# Minibinder variants against an SMI1/KNR4 family protein

The target is an SMI1/KNR4 family protein from Yersiniaceae.

Target sequence: MNTENKKLSTLIGKIHTIAKSRLAAGYEDRNGINEHQVTPCHHALTLLGGDDFAESYLPFLRNVNGFDLNGVRLFGYFDDKGDERDLRKQLADLKAFPELFPDAFNDWVLIGETDTDILIFNKKNGSYENRDRIGLDRLNESYDDIVGLLISLMPLIE

Starting binder sequence: MVTLEEFAKRVDPIVRYFLSMRLRRDDPELFERLINGELTEEEVDRLAQEEKEYYEEVYGRKYQ

The two are predicted to dock like this:
Amino acid sequence: MNTENKKLSTLIGKIHTIAKSRLAAGYEDRNGINEHQVTPCHHALTLLGGDDFAESYLPFLRNVNGFDLNGVRLFGYFDDKGDERDLRKQLADLKAFPELFPDAFNDWVLIGETDTDILIFNKKNGSYENRDRIGLDRLNESYDDIVGLLISLMPLIE
Amino acid sequence: MVTLEEFAKRVDPIVRYFLSMRLRRDDPELFERLINGELTEEEVDRLAQEEKEYYEEVYGRKYQ
């Protein structure tokens, strides 16, 4: 068992604990994707962002199918790809409406957002990025894997 | 009514992007009206102005 899997499991455990503590306030604690979703999800992630994205993001989704906690949102994979929480819906809208969204999104997979930033996987360099919503060409921070991104988000969630 | 093409010309690129992202997230019915050209000029102007004010409030402290 590698250290990255242990770190990911620990972080996701904290996310579940936080979400469970807030159910009375209307927050949701999402389970990981179901076993029947694993193969089609892997295929969809590969189409969205390539093998590197699928290898990194699928373990996250298997443990928590995205989340929306304290304005921090990561997208997931749902049977209804028109679901607003689904990665494919988010990307399809960006591509369908070029009048509204800049061409830079052709190189990115939009995986989430905070109040002030967008969170993407950059297909050109294989990294997760936090970018300013205003200055999309302004990189706030870059992470080699989803664990680094999640660590950076934990103070906003907690 | 303001078509999507007219909306893109009428509203500043940063404002329309931020508004579009927020509507997709928080008010998908209104987003559908926007992409289908069902908003009036008055609605577009109001939404754009409100988004600009919200954006300035949120980001004003970030860049202070």

All structures and changes in binding described here are computed, not measured.

## Mutant 1: Leu4→Gly + Ile35→Val

In the starting binder, our first baseline, Leu4 of helix 1 rests against target Phe97, Glu99 and Leu100, while Ile35 of helix 3 also meets Phe97. When both replacements are introduced, the predicted complex is weaker, and they are dropped. No reliable pose emerges, but both remove nonpolar surface, probably leaving target Phe97 less covered.

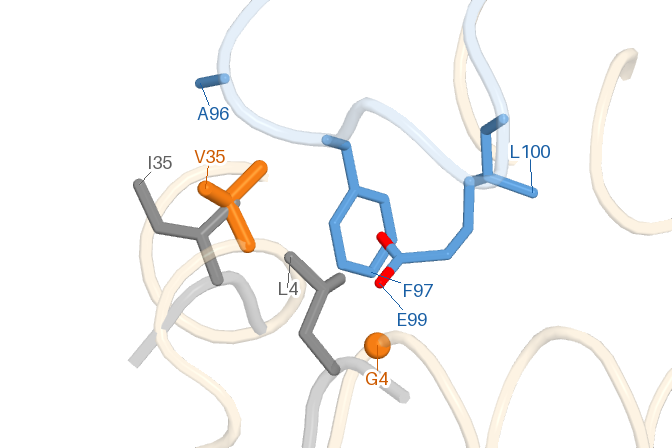
Leu4→Gly + Ile35→Val near target Phe97, Glu99 and Leu100, with old side chains gray, new ones orange and target residues blue. Dashes in these pictures mark polar contacts in a single prediction; the text goes by what most predictions agree on, which may be fewer bonds.

## Mutant 2: Arg25→Tyr

Binder Arg25, on helix 2, touches target Arg73 and Glu113, close to the like charges of Arg73 and Arg133. Taken on its own, tyrosine appears to disfavor predicted binding. The mutant cannot be placed with confidence, so the cause is unclear; removing an apparent repulsion does not guarantee a gain.

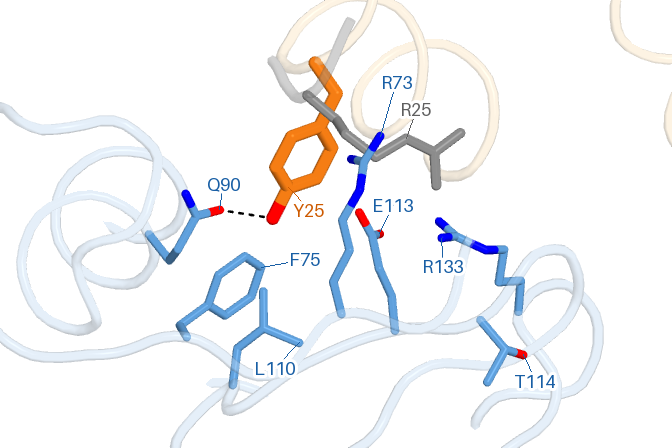
Arg25→Tyr beside target Arg73, Glu113 and Arg133.

## Mutant 3: Tyr17→Phe + Tyr55→Leu

Binder Tyr17, on helix 2, lies against target Phe101, Pro102, Phe105 and Leu136; binder Tyr55, on helix 4, meets target Ile134. Consider this pair, which tends to leave predicted binding alone. Phe17 trades target Leu136 for Ile118, and Leu55 still reaches Ile134, suggesting that neither hydroxyl is essential. The baseline stays.

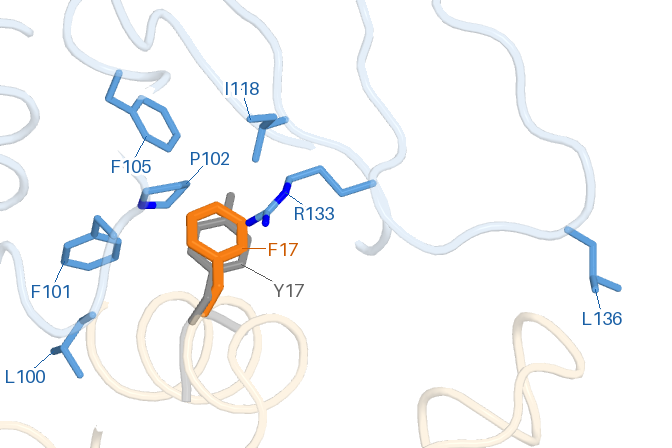
Tyr17→Phe among target Phe101, Pro102, Phe105 and Ile118.

## Mutant 4: Ala8→Arg + Tyr63→Asp

Binder Ala8, on helix 1, touches target Glu99, and binder Tyr63, on helix 4, hydrogen-bonds to target Asp132 and Arg138. When these replacements are introduced, the modelled complex is weaker, with no dependable pose. Aspartate might repel Asp132, or arginine might crowd a site that suits alanine; the pair cannot distinguish these.

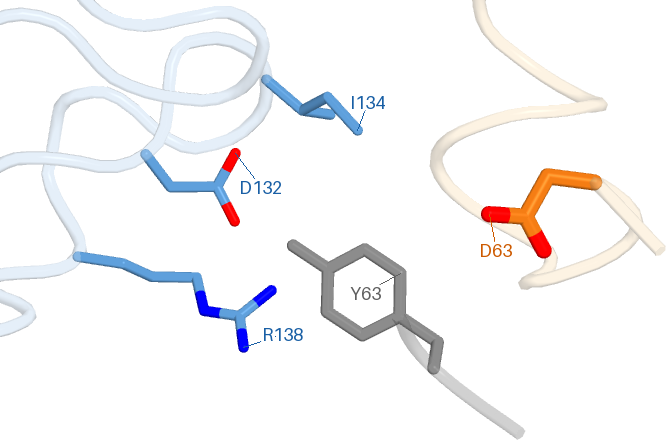
Tyr63→Asp laid onto the earlier pose, near target Asp132, Ile134 and Arg138.

## Mutant 5: Leu4→Asp + Arg24→Leu

Binder Leu4 covers target Phe97, Glu99 and Leu100, while binder Arg24, on helix 2, hydrogen-bonds to target Gln90. Taken together, the replacements appear to disfavor computed binding. The pose is uncertain and either could be responsible: aspartate brings negative charge to a nonpolar and acidic patch, and leucine's side chain cannot hydrogen-bond.

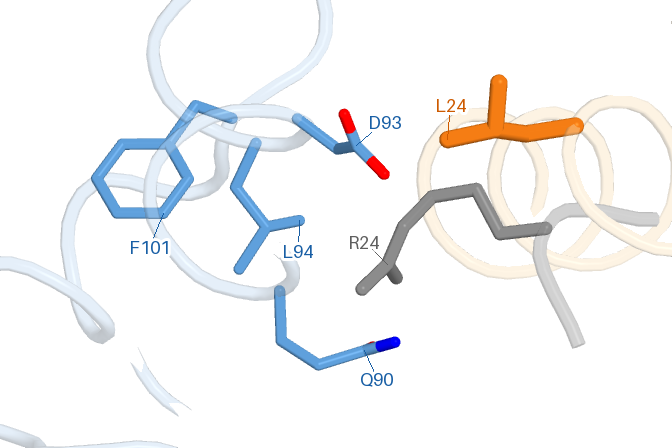
Arg24→Leu near target Gln90, Asp93 and Leu94.

## Mutant 6: Arg16→Leu + Tyr17→Phe

Binder Arg16 hydrogen-bonds to the backbone of target Glu99, and its neighbor Tyr17 occupies the patch around target Phe101. Consider this combination, which tends to worsen predicted binding. It yields no trustworthy pose. Since Phe17 is tolerated in mutant 3, losing the arginine's hydrogen bond is the likelier cause, although that replacement is not isolated.

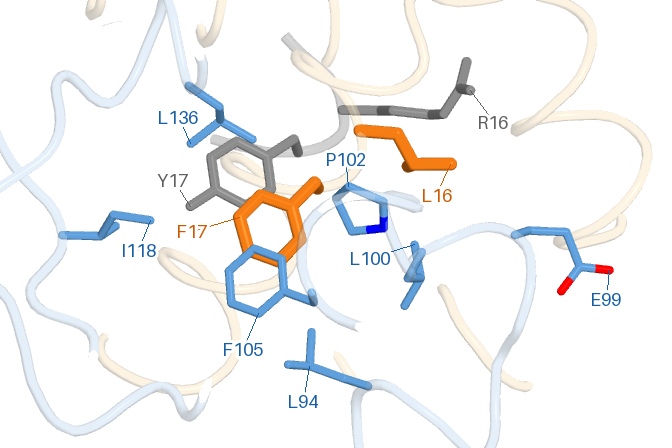
Arg16→Leu + Tyr17→Phe near target Glu99, Pro102 and Phe105.

## Mutant 7: Tyr17→Gln + Phe18→Asn

Binder Tyr17 contacts target Phe101, Pro102, Phe105 and Leu136, and binder Phe18 leans on target Arg133. When both amides are introduced, the predicted complex is tighter, and this becomes the baseline.

Gln17 retains only Pro102 and Leu136, but Asn18 hydrogen-bonds to the backbone of target Ile134 and Leu136. Elsewhere, binder Lys62 loses its salt bridge to target Asp117. A short amide suits exposed loop backbone, so the new bonds may outweigh the losses, though neither replacement can be credited alone.

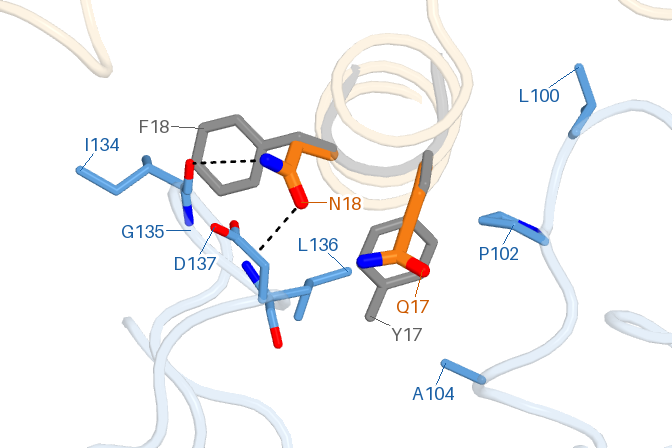
Tyr17→Gln + Phe18→Asn near target Pro102, Ile134 and Leu136, with the old binder laid onto the new pose.

## Mutant 8: Gln17→Met

Binder Gln17 touches target Pro102 and Leu136. Taken on its own, methionine appears binding-neutral in the prediction and is not kept. It adds target Phe101 and Phe105, while the pose shifts and binder Asn18 moves one backbone bond from target Ile134 to Arg133. The rearrangement may offset the extra packing.

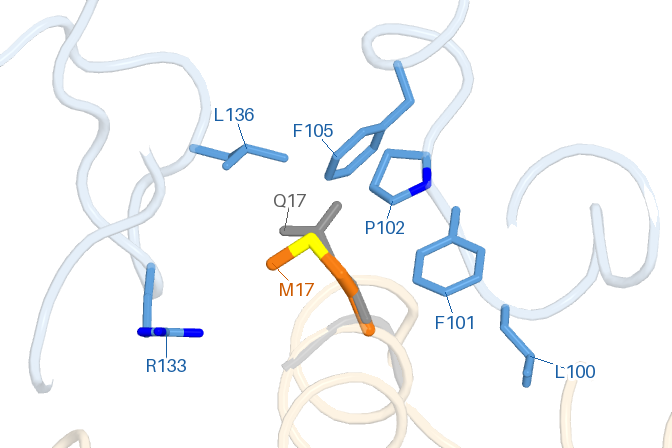
Gln17→Met near target Phe101, Phe105 and Leu136, with the old binder laid onto the new pose.

## Mutant 9: Leu34→Phe

Binder Leu34, on helix 3, sits against target Leu100. Consider phenylalanine here, which tends to worsen modelled binding. No convincing pose is available, but the larger, rigid ring may not fit the space that leucine fills.

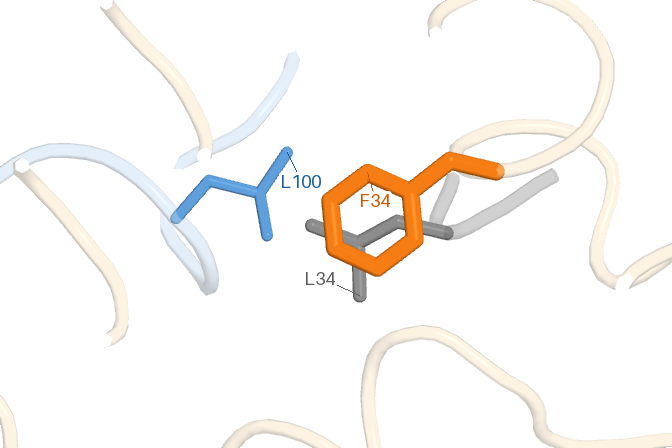
Leu34→Phe beside target Leu100.

## Mutant 10: Met21→Arg + Glu51→Gln

Binder Met21, on helix 2, nestles among target Leu94, Phe101, Phe105, Ile118 and Leu136; binder Glu51, on helix 4, only grazes target Ile134. When both are replaced, the computed complex is weaker.

In a shifted pose, Arg21 keeps Phe101 and forms a salt bridge with target Glu113, but approaches positive Arg133 on the target. Gln51 makes no lasting contact. Lost nonpolar packing may contribute, although the two effects are not separated.

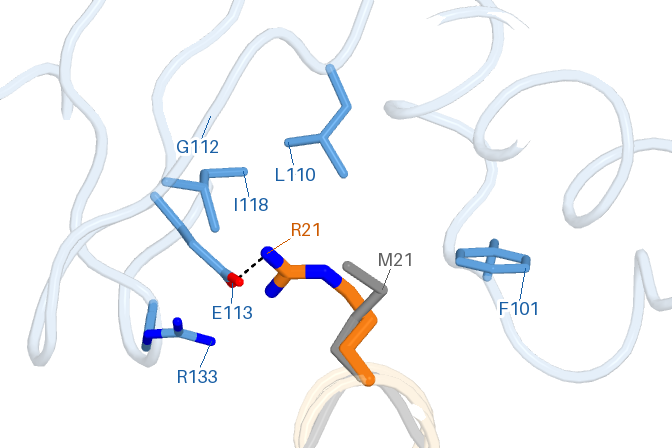
Met21→Arg near target Phe101, Glu113 and Arg133, with the old binder laid onto the new pose.

## Mutant 11: Arg25→Asn

In this baseline, binder Arg25 hydrogen-bonds to the backbone of target Thr114 and Asp115 and pairs with Asp115's charge, despite target Arg133 nearby. Taken on its own, asparagine appears to disfavor predicted binding. It hydrogen-bonds to target Glu113 and touches Arg133. Like tyrosine earlier, it lacks the long, positive side chain that probably suits the surrounding acids.

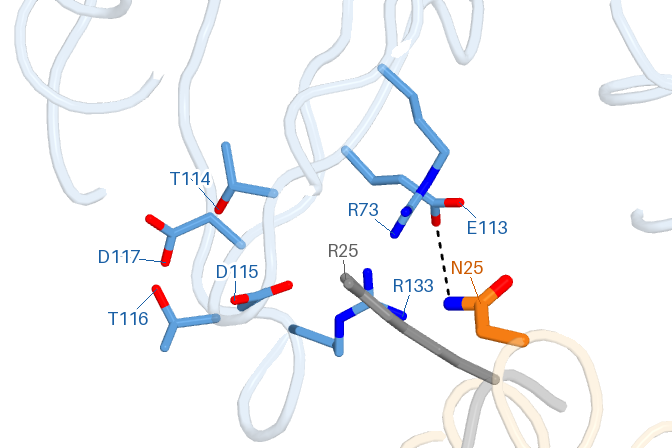
Arg25→Asn near target Glu113, Thr114, Asp115 and Arg133.

## Mutant 12: Met21→Arg + Tyr59→Asn

Binder Met21 fills the nonpolar patch around target Phe101, and binder Tyr59, on helix 4, lies on target Gly135 and Arg138. Consider this pairing, which tends to improve predicted binding and becomes the baseline.

The pose shifts, and Arg21 again bridges to target Glu113. Asn59 hydrogen-bonds to target Asp132 and the Thr116 backbone, touching Thr116 and Ile134. Because Arg21 also appears in the weaker mutant 10, Asn59 is a plausible source of the gain, but it is never tested alone.

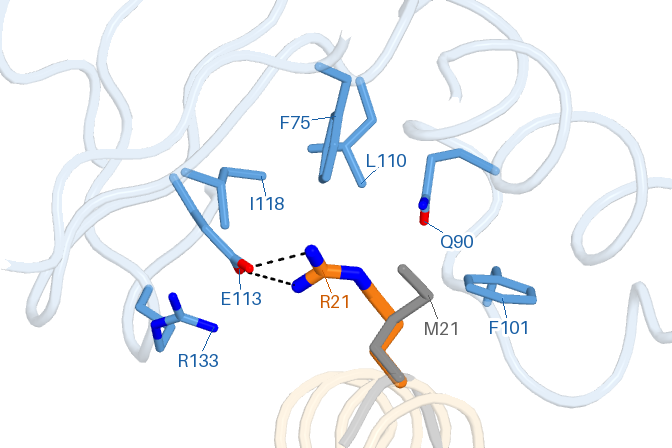
Met21→Arg among target Phe101, Glu113 and Arg133, with the old binder laid onto the new pose.

## Mutant 13: Arg24→Gln + Tyr55→Leu

Binder Arg24 now forms a salt bridge with target Asp93, near target Lys89. Binder Tyr55 hydrogen-bonds to target Arg133 and touches both it and Ile134. When the replacements are introduced, the modelled complex is weaker.

Gln24 makes only a hydrogen bond to Asp93, and Leu55 keeps the packing without the bond. Binder Asn59 also loses both hydrogen bonds. As Leu55 is tolerated in mutant 3, the missing charge at position 24 is the stronger suspect.

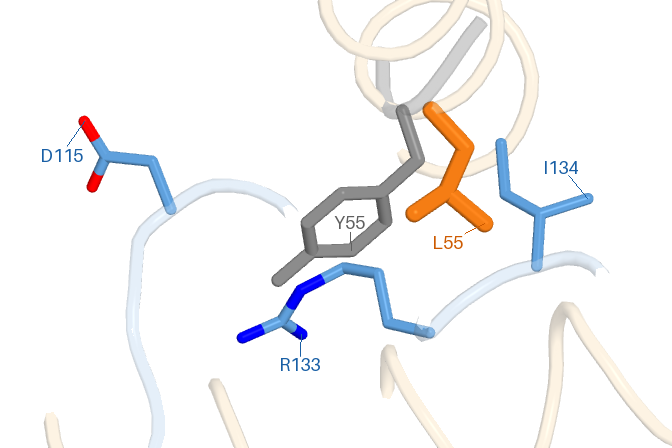
Tyr55→Leu near target Asp115, Arg133 and Ile134.

## Mutant 14: Gln17→Phe

Binder Gln17 now contacts target Phe101, Pro102, Phe105 and Leu136. Taken on its own, phenylalanine appears to favor predicted binding, and it joins the baseline.

The ring keeps the first three contacts and reaches target Ile118, while binder Arg21 leaves Phe101 and hydrogen-bonds to target Gln90. An aromatic ring probably suits this nonpolar pocket better than an amide. Methionine's neutral result on an earlier baseline suggests that shape or context matters too.

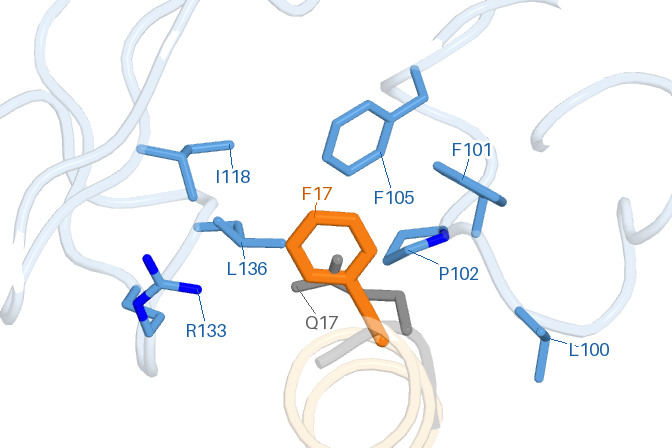
Gln17→Phe among target Phe101, Pro102, Phe105 and Ile118.

## Mutant 15: Asn18→Glu

Binder Asn18 rests on target Arg133 and hydrogen-bonds to its backbone. Consider glutamate here, which is predicted to worsen binding greatly.

Glu18 gains a salt bridge with Arg133 but loses the backbone bond, and binder Asn59 loses its hydrogen bonds and its contact with target Ile134. Unlike an amide, a carboxylate cannot donate a hydrogen bond. The backbone bond may therefore position the binder in a way that charge pairing cannot.

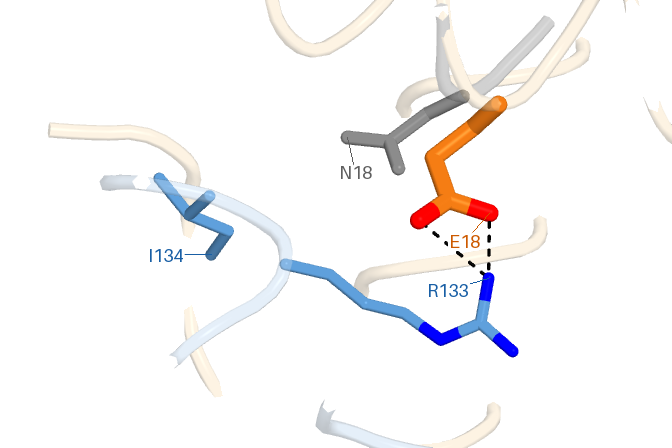
Asn18→Glu beside target Arg133 and Ile134.

## Mutant 16: Arg21→Met + Tyr55→Leu

Binder Arg21 engages target Gln90 and Glu113, while binder Tyr55 lies against target Arg133 and Ile134. When both replacements are introduced, the predicted complex is tighter, and both are carried forward.

Met21 settles against target Leu110 and Glu113, and Leu55 retains Ile134. Binder Arg24 gains a hydrogen bond to Gln90, although binder Asn59 lets go of target Thr116. An uncharged residue may sit more comfortably in this arginine-rich neighborhood.

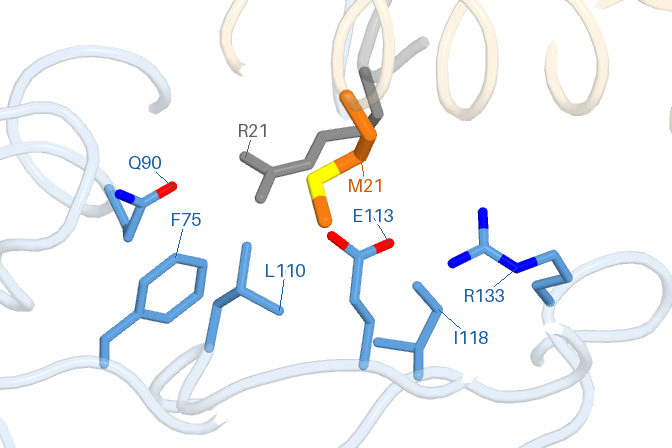
Arg21→Met near target Gln90, Leu110 and Glu113.

## Mutant 17: Met21→Arg

Binder Met21 touches Leu110 and Glu113, both strand residues of the target. Taken on its own, restoring arginine appears to disfavor computed binding.

Arg21 recovers the Glu113 salt bridge but approaches target Arg73, and it takes over target Gln90 from binder Arg24. Repulsion and competition plausibly outweigh the bridge. This mutant isolates position 21, supporting a contribution from methionine in mutant 16.

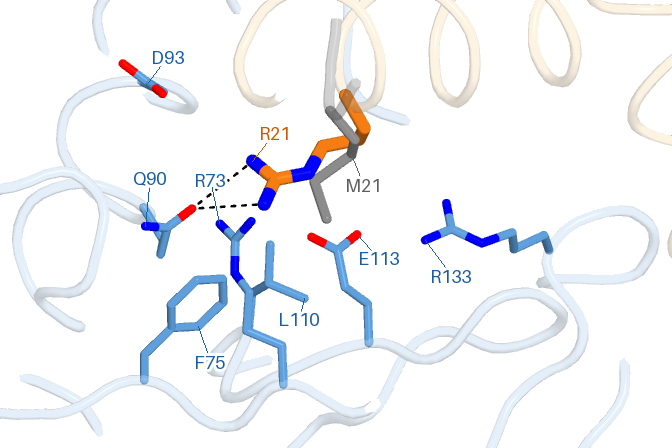
Met21→Arg near target Arg73, Gln90 and Glu113.

## Mutant 18: Lys62→His + Tyr63→Ile

Binder Lys62 touches target Thr116 and forms salt bridges with Asp117 and Asp132; binder Tyr63 hydrogen-bonds to target Asp132 and Arg138. Consider replacing both, which tends to leave predicted binding alone, so the baseline stays. His62 finds no stable partner, and Ile63 meets target Ile134. That packing may compensate, or the polar contacts near the binder's end may contribute little.

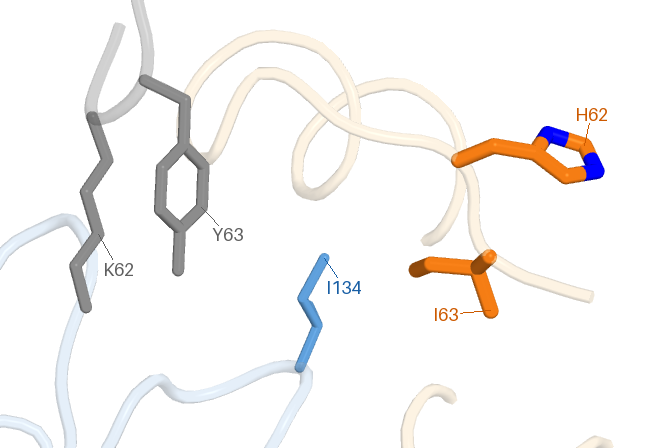
Lys62→His + Tyr63→Ile near target Ile134, with the old binder laid onto the new pose.

## Mutant 19: Phe17→Trp + Arg24→Gly

Binder Phe17 contacts target Phe101, Pro102, Phe105, Ile118 and Leu136, while binder Arg24 holds target Gln90 and Asp93. When these replacements are introduced, the predicted complex is far weaker.

Trp17 keeps all those contacts and adds target Arg133, whereas Gly24 merely brushes target Glu84 and Lys89. Glycine gives up the hydrogen bond and salt bridge and may destabilize helix 2, though crowding by tryptophan cannot be excluded.

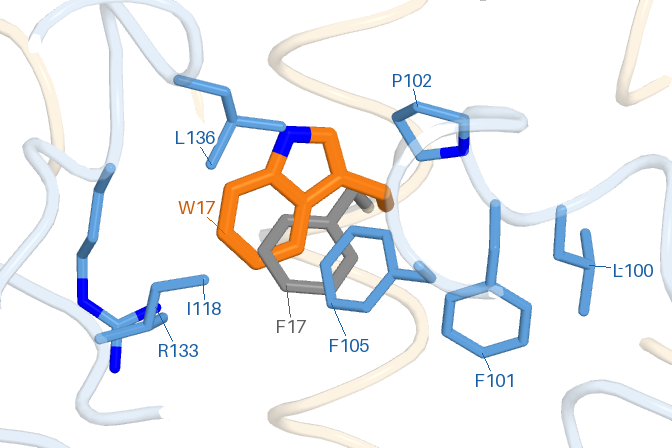
Phe17→Trp among target Phe101, Phe105, Ile118 and Arg133.

## The final design

Mutant 16 is the best overall, with predicted binding far better than the start's and a confidently modelled interface. Its net replacements are Tyr17→Phe + Phe18→Asn + Tyr55→Leu + Tyr59→Asn.

Final binder sequence: MVTLEEFAKRVDPIVRFNLSMRLRRDDPELFERLINGELTEEEVDRLAQEEKEYLEEVNGRKYQ

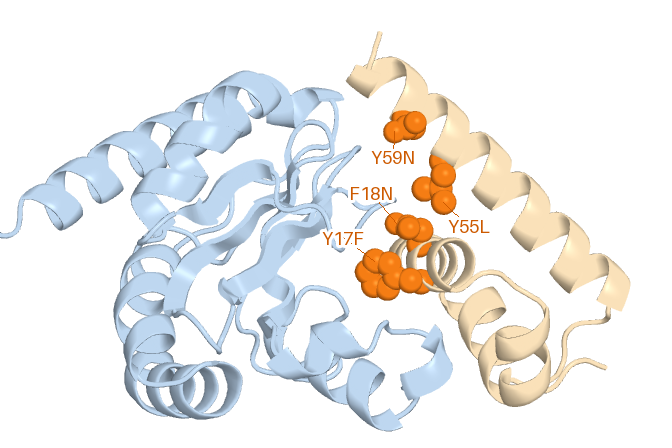
The final complex, with the target pale blue, the binder pale orange and side chains that differ from the start as orange spheres.

## What this target wants from a binder

The predictions favor an interface centered on binder helix 2. Position 17 suits phenylalanine against the target's Phe101, Pro102 and Phe105 pocket. Position 18 suits a short amide that bonds to the backbone around target Arg133, and position 21 suits uncharged methionine beside target Leu110. Arginines appear worth keeping at binder position 24, for target Gln90 and Asp93; at 25, for target Asp68 and Glu113; and probably at 16, for the target's Glu99 backbone.

On one flank, binder Leu4, Phe7, Phe31 and Ile35 provide nonpolar cover for target Phe97 and Leu100. On the other, binder Leu55 and Asn59 meet target Ile134, while binder positions 62 and 63 appear more tolerant.

The predictions argue against glutamate at binder position 18, arginine at 21 and phenylalanine at 34, and less certainly against shrinking or charging Leu4. They also caution against trading a backbone hydrogen bond or good packing for a salt bridge.